User: The target is an RNA polymerase sigma-70 region 2 domain-containing protein from Chryseobacterium, possibly just one domain of it, and the binder is a nanobody.

Target sequence: MTKDVLQKYTDYELCSLIQQKNKSGFDLLYDQYCCLLYGLALKSVRSPEAAVEIVTITFENAWKTIHLYNHRKMKLSVWLVIVFINSTKKYLSSKNIAYTYNPKNFPSFIFDVVQDKAS

Starting nanobody: EVQLVESGGGLVQAGGSLRLSCVASGITISSNVMAWYRQPPGNERDWVATIHDGLTFYADSVKGRFTVSRDNAKNTLYLQMNSLEPEDTATYYCWDYDRRIWGQGTLVTVSS

The predicted pose of the binder on its target:
Amino acid sequence: MTKDVLQKYTDYELCSLIQQKNKSGFDLLYDQYCCLLYGLALKSVRSPEAAVEIVTITFENAWKTIHLYNHRKMKLSVWLVIVFINSTKKYLSSKNIAYTYNPKNFPSFIFDVVQDKAS
Amino acid sequence: EVQLVESGGGLVQAGGSLRLSCVASGITISSNVMAWYRQPPGNERDWVATIHDGLTFYADSVKGRFTVSRDNAKNTLYLQMNSLEPEDTATYYCWDYDRRIWGQGTLVTVSS
């Protein structure tokens, strides 16, 4: 029996499911956090296409490294934001996209992408 | 040798403030995910705050009262604790997520 679709799972429950390579665990992680991460990405890069790519990369990296996540040492939401920050930096650098990193602005405009500004 | 050493704990009256320090030696912590935890007497170790690359996160119970910060030149992590309550009484530990090491802890006692 699974919990209600709107029911949040504990960090331990989600981590355990994913570590058992349970596909449902990864889908739940995605469903629970995808909107948060997309919102963070879109506010920073202001491009839906780039935001989708960043979210995709973030979840790929989370999947690859969640076995290193320790729910007793860090909240899953905090860990995911850290994965997102590192993934976004790597994405922007790999595309040669200039940016300013503004952690004080969290949760908005953490990255200020130098776009086609009039200058 | 890699060490994290906490200091700054002590006895303080409710409503008071303390600033905890965690000095790292043998490693540079400037790029690491660092955290503060606390263990109330007879209880498990609870998360307090995390800092990574200028981003800070707080447990709800301390949000607005505690501030985590880092001085990279001194290789030191800080926890500024304001408006202390008796429920804040605990041994406070510094944690380096990247190195998976704990400090020895510093005791904070908040009395009425």

What is the site like?

Expert: The target presents a largely hydrophobic helical face with V78, V81, I82 and I85, followed by the polar N86 and K89. On one side lie L68 and a loop running from N70 through K73 and M74 to K75. On the other lie the strand residue Y101, then P103, F106 and I110. All structures and outcomes here are computed, not measured in experiments. Numbering is sequential along each chain, rather than by an antibody scheme.

User: Each step modifies the parent sequence, the best nanobody so far. How would G54D in CDR2 change the interaction with the target?

Expert: It is predicted to weaken it. The binder's G54 only grazes target P103, and with aspartate the complex cannot be modelled reliably. The loop may need glycine's backbone freedom, or lack room for a charged side chain. G54 stays.

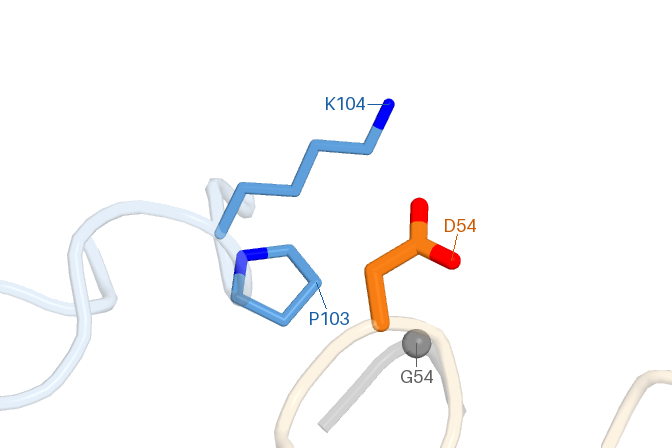
G54D beside target P103 and K104, with the old side chain gray, the new one orange and target residues blue. In every panel, a dashed line is a polar contact in that particular model; the discussion ignores those that don't recur across predictions.

User: With F57L, also in CDR2, would the binder hold on more firmly?

Expert: No, less firmly, by prediction. F57 rests against target V78, V81 and F106, while the leucine variant has no dependable placement. Leucine is also hydrophobic, but probably too small to span that patch as the ring does. F57 is kept.

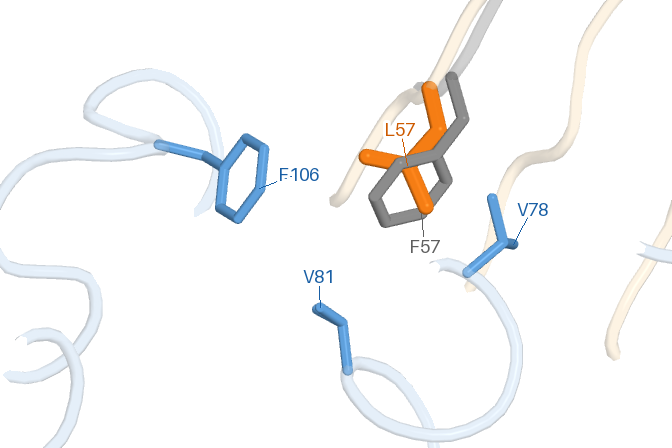
F57L with target V78, V81 and F106.

User: Does Y97R in CDR3 improve complementarity at the interface?

Expert: No, predicted binding worsens. Y97 lies against target K73 and M74, and with arginine the binder's position becomes uncertain. Trading a flat ring for a positive charge next to a lysine is a plausible cause. The parent sequence stands.

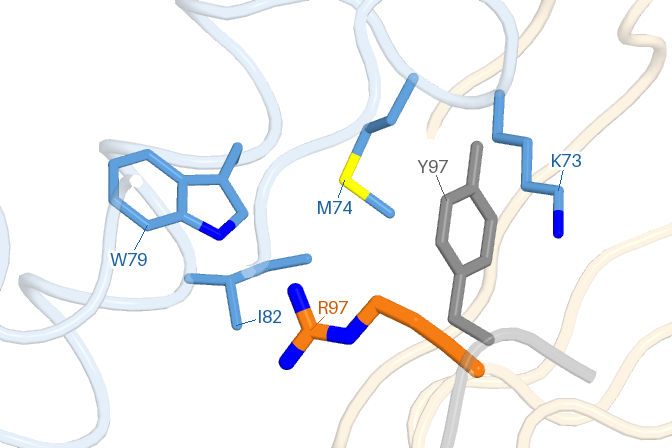
Y97R with target K73, M74, W79 and I82.

User: Give a verdict on V33L in CDR1: tighter, looser or the same?

Expert: Looser, as modelled. V33 contacts target M74 and I82, and no trustworthy complex emerges with leucine. The longer side chain may crowd a space that valine already fills, so V33 remains.

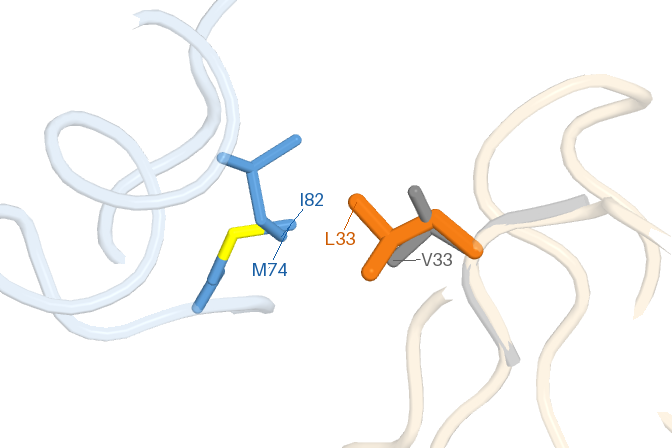
V33L overlaid on the parent's pose, with target M74 and I82.

User: Does L55I in CDR2 give stronger binding than the parent sequence?

Expert: Yes, stronger binding is predicted. L55 sits among target I85, P103 and F106. Isoleucine keeps those contacts and also reaches I110. The two side chains are the same size, so branching closer to the backbone seems to suit this hydrophobic pocket. L55I enters the parent sequence.

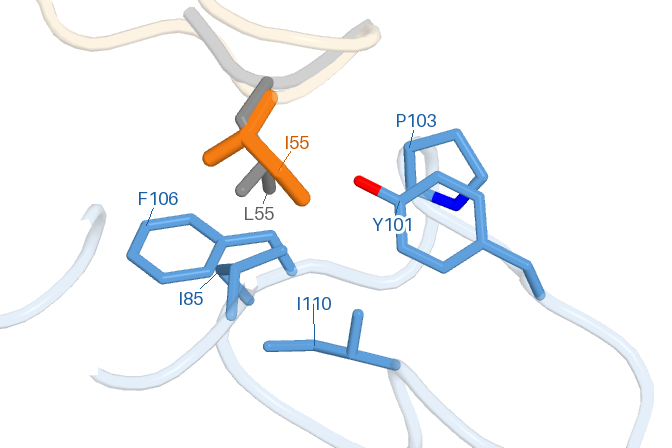
L55I with target I85, Y101, P103, F106 and I110.

User: What would D53E in CDR2 do to the interaction?

Expert: It is expected to weaken it. D53 forms a salt bridge with target K89 and meets target Y101 through packing and a backbone hydrogen bond. Glutamate preserves all of this, but contacts shift elsewhere. The binder's E44 gains a salt bridge to target R72, and its H52 touches I85. Meanwhile its Y97 loses a hydrogen bond to the target's L68 backbone and contact with N70, and its W102 leaves K73. The extra methylene may nudge the whole binder out of its preferred position. D53 stays.

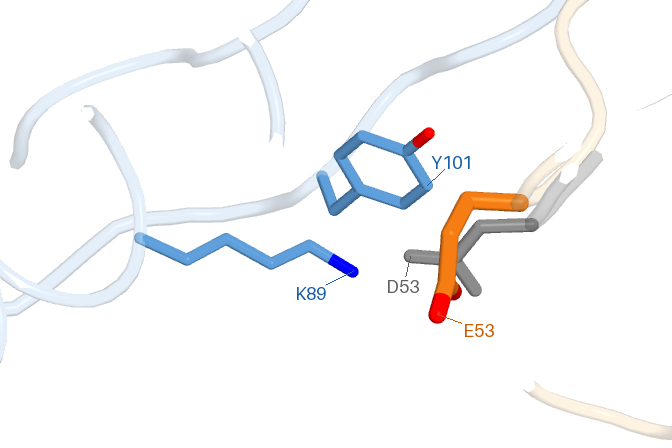
D53E with target K89 and Y101.

User: Would I55V give the binder a firmer hold?

Expert: Yes, a firmer one in the prediction. Valine touches the same target residues as isoleucine: I85, P103, F106 and I110. Elsewhere, the binder's H52 gains contact with target I85, while its Y97 loses contact with N70. These changes do not clearly explain the gain, though a smaller side chain with the same branching may let CDR2 settle closer. V55 is carried forward.

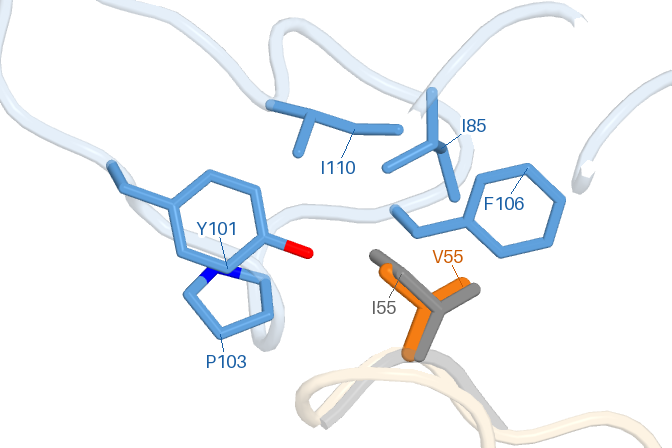
I55V with target I85, Y101, P103, F106 and I110.

User: Does R100Y in CDR3 make for a better fit?

Expert: No, computed binding worsens greatly. R100 donates a hydrogen bond to the backbone of target L68, and the tyrosine variant cannot be placed with confidence. A rigid ring may be unable to mimic arginine's flexible reach, although that bond alone hardly explains so large a drop. R100 is retained.

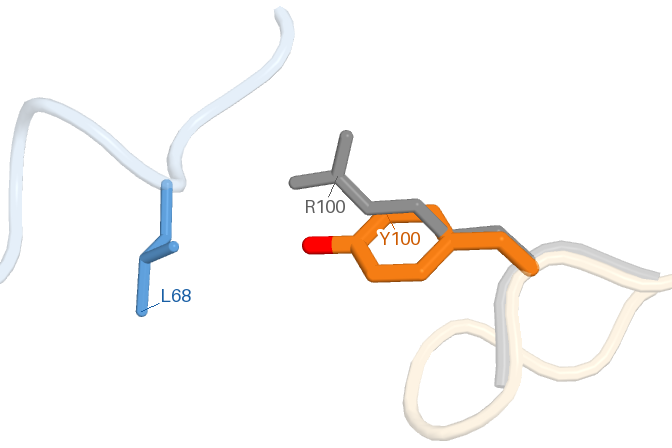
R100Y overlaid on the parent's pose, with target L68.

User: What is the verdict on V55M?

Expert: Much looser, by prediction. Valine nestles among target I85, P103, F106 and I110, whereas methionine leaves the binding arrangement unresolved. Hydrophobicity is apparently not enough, and a long, unbranched chain may fit this pocket poorly. V55 remains.

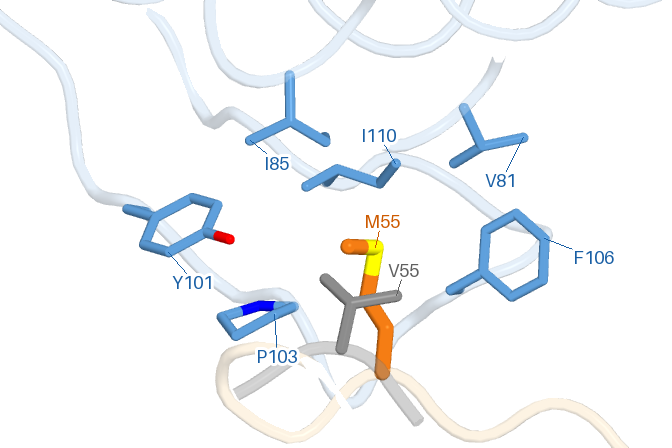
V55M with target V81, I85, Y101, P103, F106 and I110.

User: Does Y97L bind more strongly than the parent sequence?

Expert: No, modelled binding weakens. In the current parent, Y97 hydrogen-bonds to the backbone of target L68 and N70 and lies against K73 and M74. Leucine keeps only the M74 contact, and a new salt bridge from binder E44 to target R72 does not make up the difference. This loop seems to call for both tyrosine's ring and its hydroxyl, so Y97 stays.

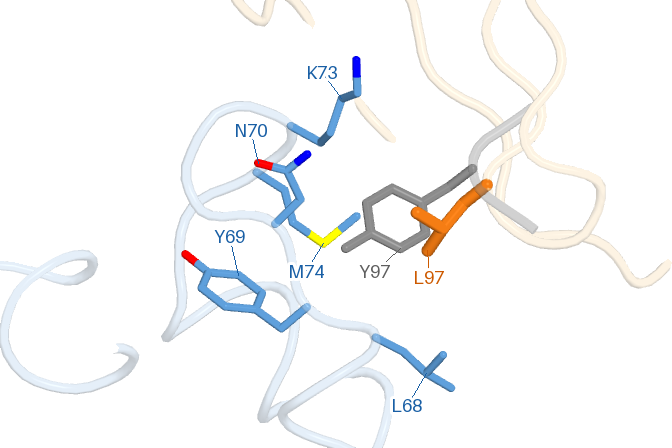
Y97L with target L68, Y69, N70, K73 and M74.

User: How would D53A affect the interaction?

Expert: It is predicted to weaken it sharply. The parent's D53 pairs with target K89 and hydrogen-bonds to Y101 through both backbone and side chain. With alanine, no reliable complex forms in the model. Removing the carboxylate probably removes a polar anchor for CDR2. D53 is kept.

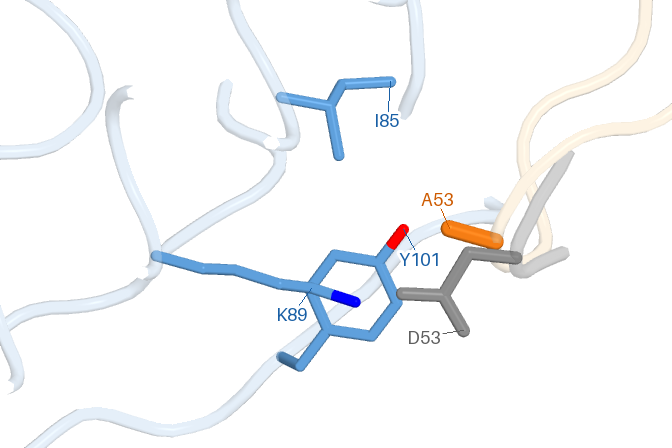
D53A overlaid on the parent's pose, with target I85, K89 and Y101.

User: If the binder carried T50W in CDR2, would it grip more firmly?

Expert: No, the expected grip is far weaker. T50 makes only glancing contact with target I82, and the tryptophan variant finds no convincing position. Light contact need not mean spare room, and the bulky indole probably holds the surfaces apart. The parent sequence is unchanged.

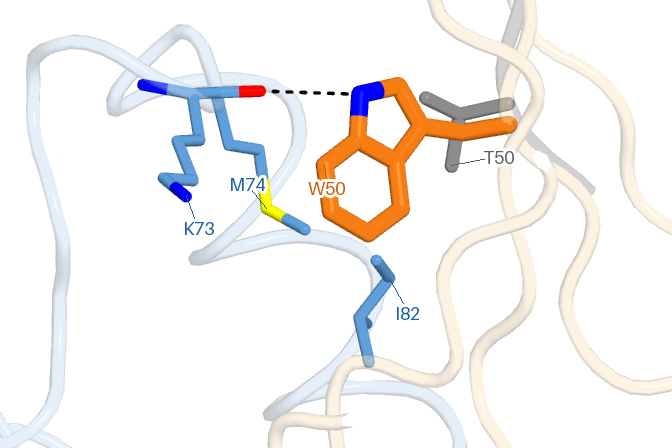
T50W with target K73, M74 and I82.

User: Does D53W improve complementarity?

Expert: No, predicted binding is much worse. Tryptophan cannot reproduce aspartate's salt bridge to target K89, and its arrangement near Y101 is too uncertain to describe. Together with the alanine and glutamate results, this suggests that both negative charge and short reach matter. D53 stays.

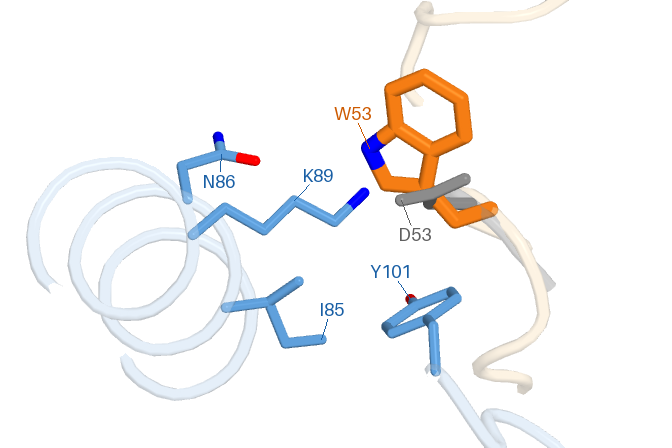
D53W overlaid on the parent's pose, with target I85, N86, K89 and Y101.

User: And H52Y in CDR2: tighter, looser or the same?

Expert: Much tighter, as computed. H52 lies against target I82 and I85 and hydrogen-bonds to N86. Tyrosine keeps these interactions and adds packing against N86. Elsewhere, binder V33 picks up contact with target M74, binder W47 with V78, and binder Y97 with N70. The larger ring likely covers the helix better while still offering a polar group, helping the rest of the binder seat itself. H52Y joins V55 in the parent sequence.

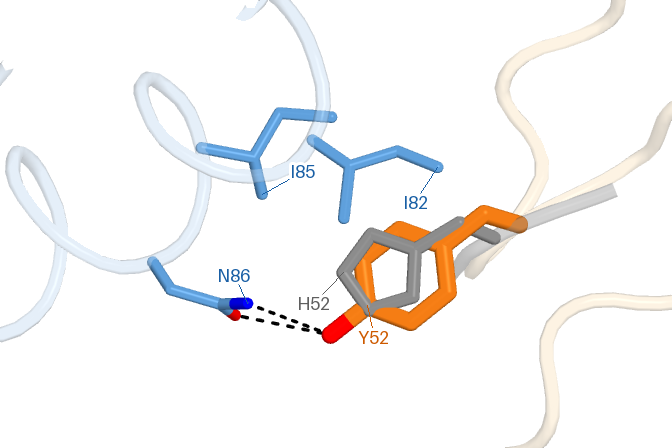
H52Y with target I82, I85 and N86.

User: Does T50L strengthen binding relative to that parent?

Expert: No, predicted binding falls steeply. T50 now touches target V78, and leucine contacts both V78 and M74. However, binder V33 loses M74, and the framework residue W47 loses target K75 and V78. Leucine appears to gain its contact by displacing its neighbors, which agrees with the poor result for tryptophan. T50 is retained.

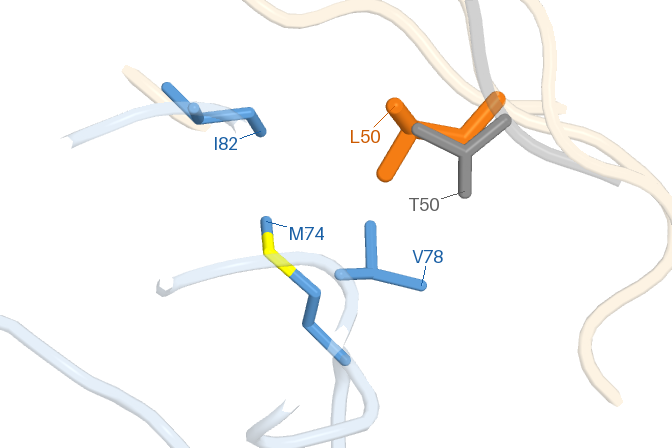
T50L with target M74, V78 and I82.

User: How would V55Y change the interaction?

Expert: It is expected to weaken it severely. Valine's snug contacts with target I85, P103, F106 and I110 give way to a complex that cannot be modelled dependably. The ring is probably too large for a pocket where valine does best of the residues tried. V55 stays.

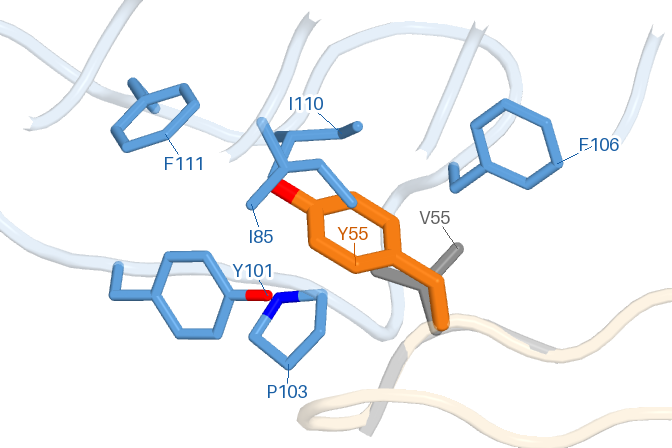
V55Y overlaid on the parent's pose, with target I85, Y101, P103, F106, I110 and F111.

User: Would Y97R hold more firmly now that the parent sequence has Y52 and V55?

Expert: No, far less firmly in the prediction. Here Y97 hydrogen-bonds to the backbone of target N70 and rests against N70, K73 and M74. Arginine again leaves the binder without a clear placement, so the CDR2 substitutions do not appear to offset losing the ring and adding charge near K73. Y97 is kept.

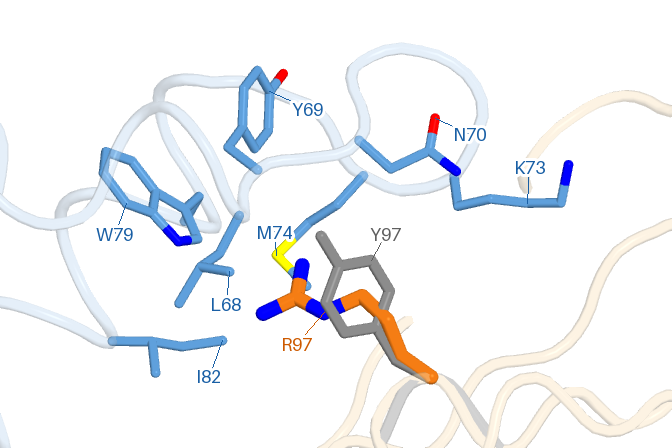
Y97R overlaid on the parent's pose, with target L68, Y69, N70, K73, M74, W79 and I82.

User: Which design comes out best overall?

Expert: It is H52Y+L55V, which has a confidently modelled interface and far better predicted binding than the start.

Its sequence is: EVQLVESGGGLVQAGGSLRLSCVASGITISSNVMAWYRQPPGNERDWVATIYDGVTFYADSVKGRFTVSRDNAKNTLYLQMNSLEPEDTATYYCWDYDRRIWGQGTLVTVSS

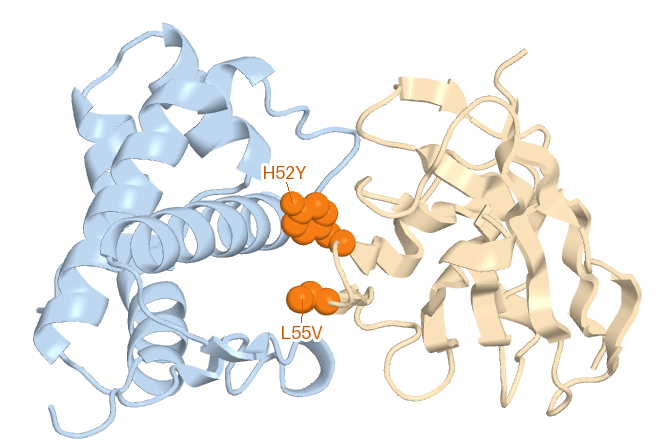
The whole final complex, with the target pale blue, the binder pale orange and the side chains that differ from the start as orange spheres.

User: So what does this target want from a binder?

Expert: The predictions favor a closely fitted CDR2. That means tyrosine at 52 to cover target I82 and I85 and hydrogen-bond to N86, and a short acidic residue at 53 for K89 and Y101. Position 55 does best with a small, beta-branched hydrophobic side chain in the pocket of I85, P103, F106 and I110, and position 57 with phenylalanine across V78, V81 and F106.

At the target's loop, they favor tyrosine at binder position 97 against N70, K73 and M74. The binder's Y37, W95 and W102 also surround target K73, and its W47 meets K75 and V78, though none of these is varied here. Arginine is preferred over tyrosine at 100, even though its bond to target L68 is absent from the final model.

The predictions argue against enlarging the binder's V33, T50 or G54, placing long or aromatic side chains at 55, lengthening or removing the acid at 53, and giving up the rings at 57 and 97.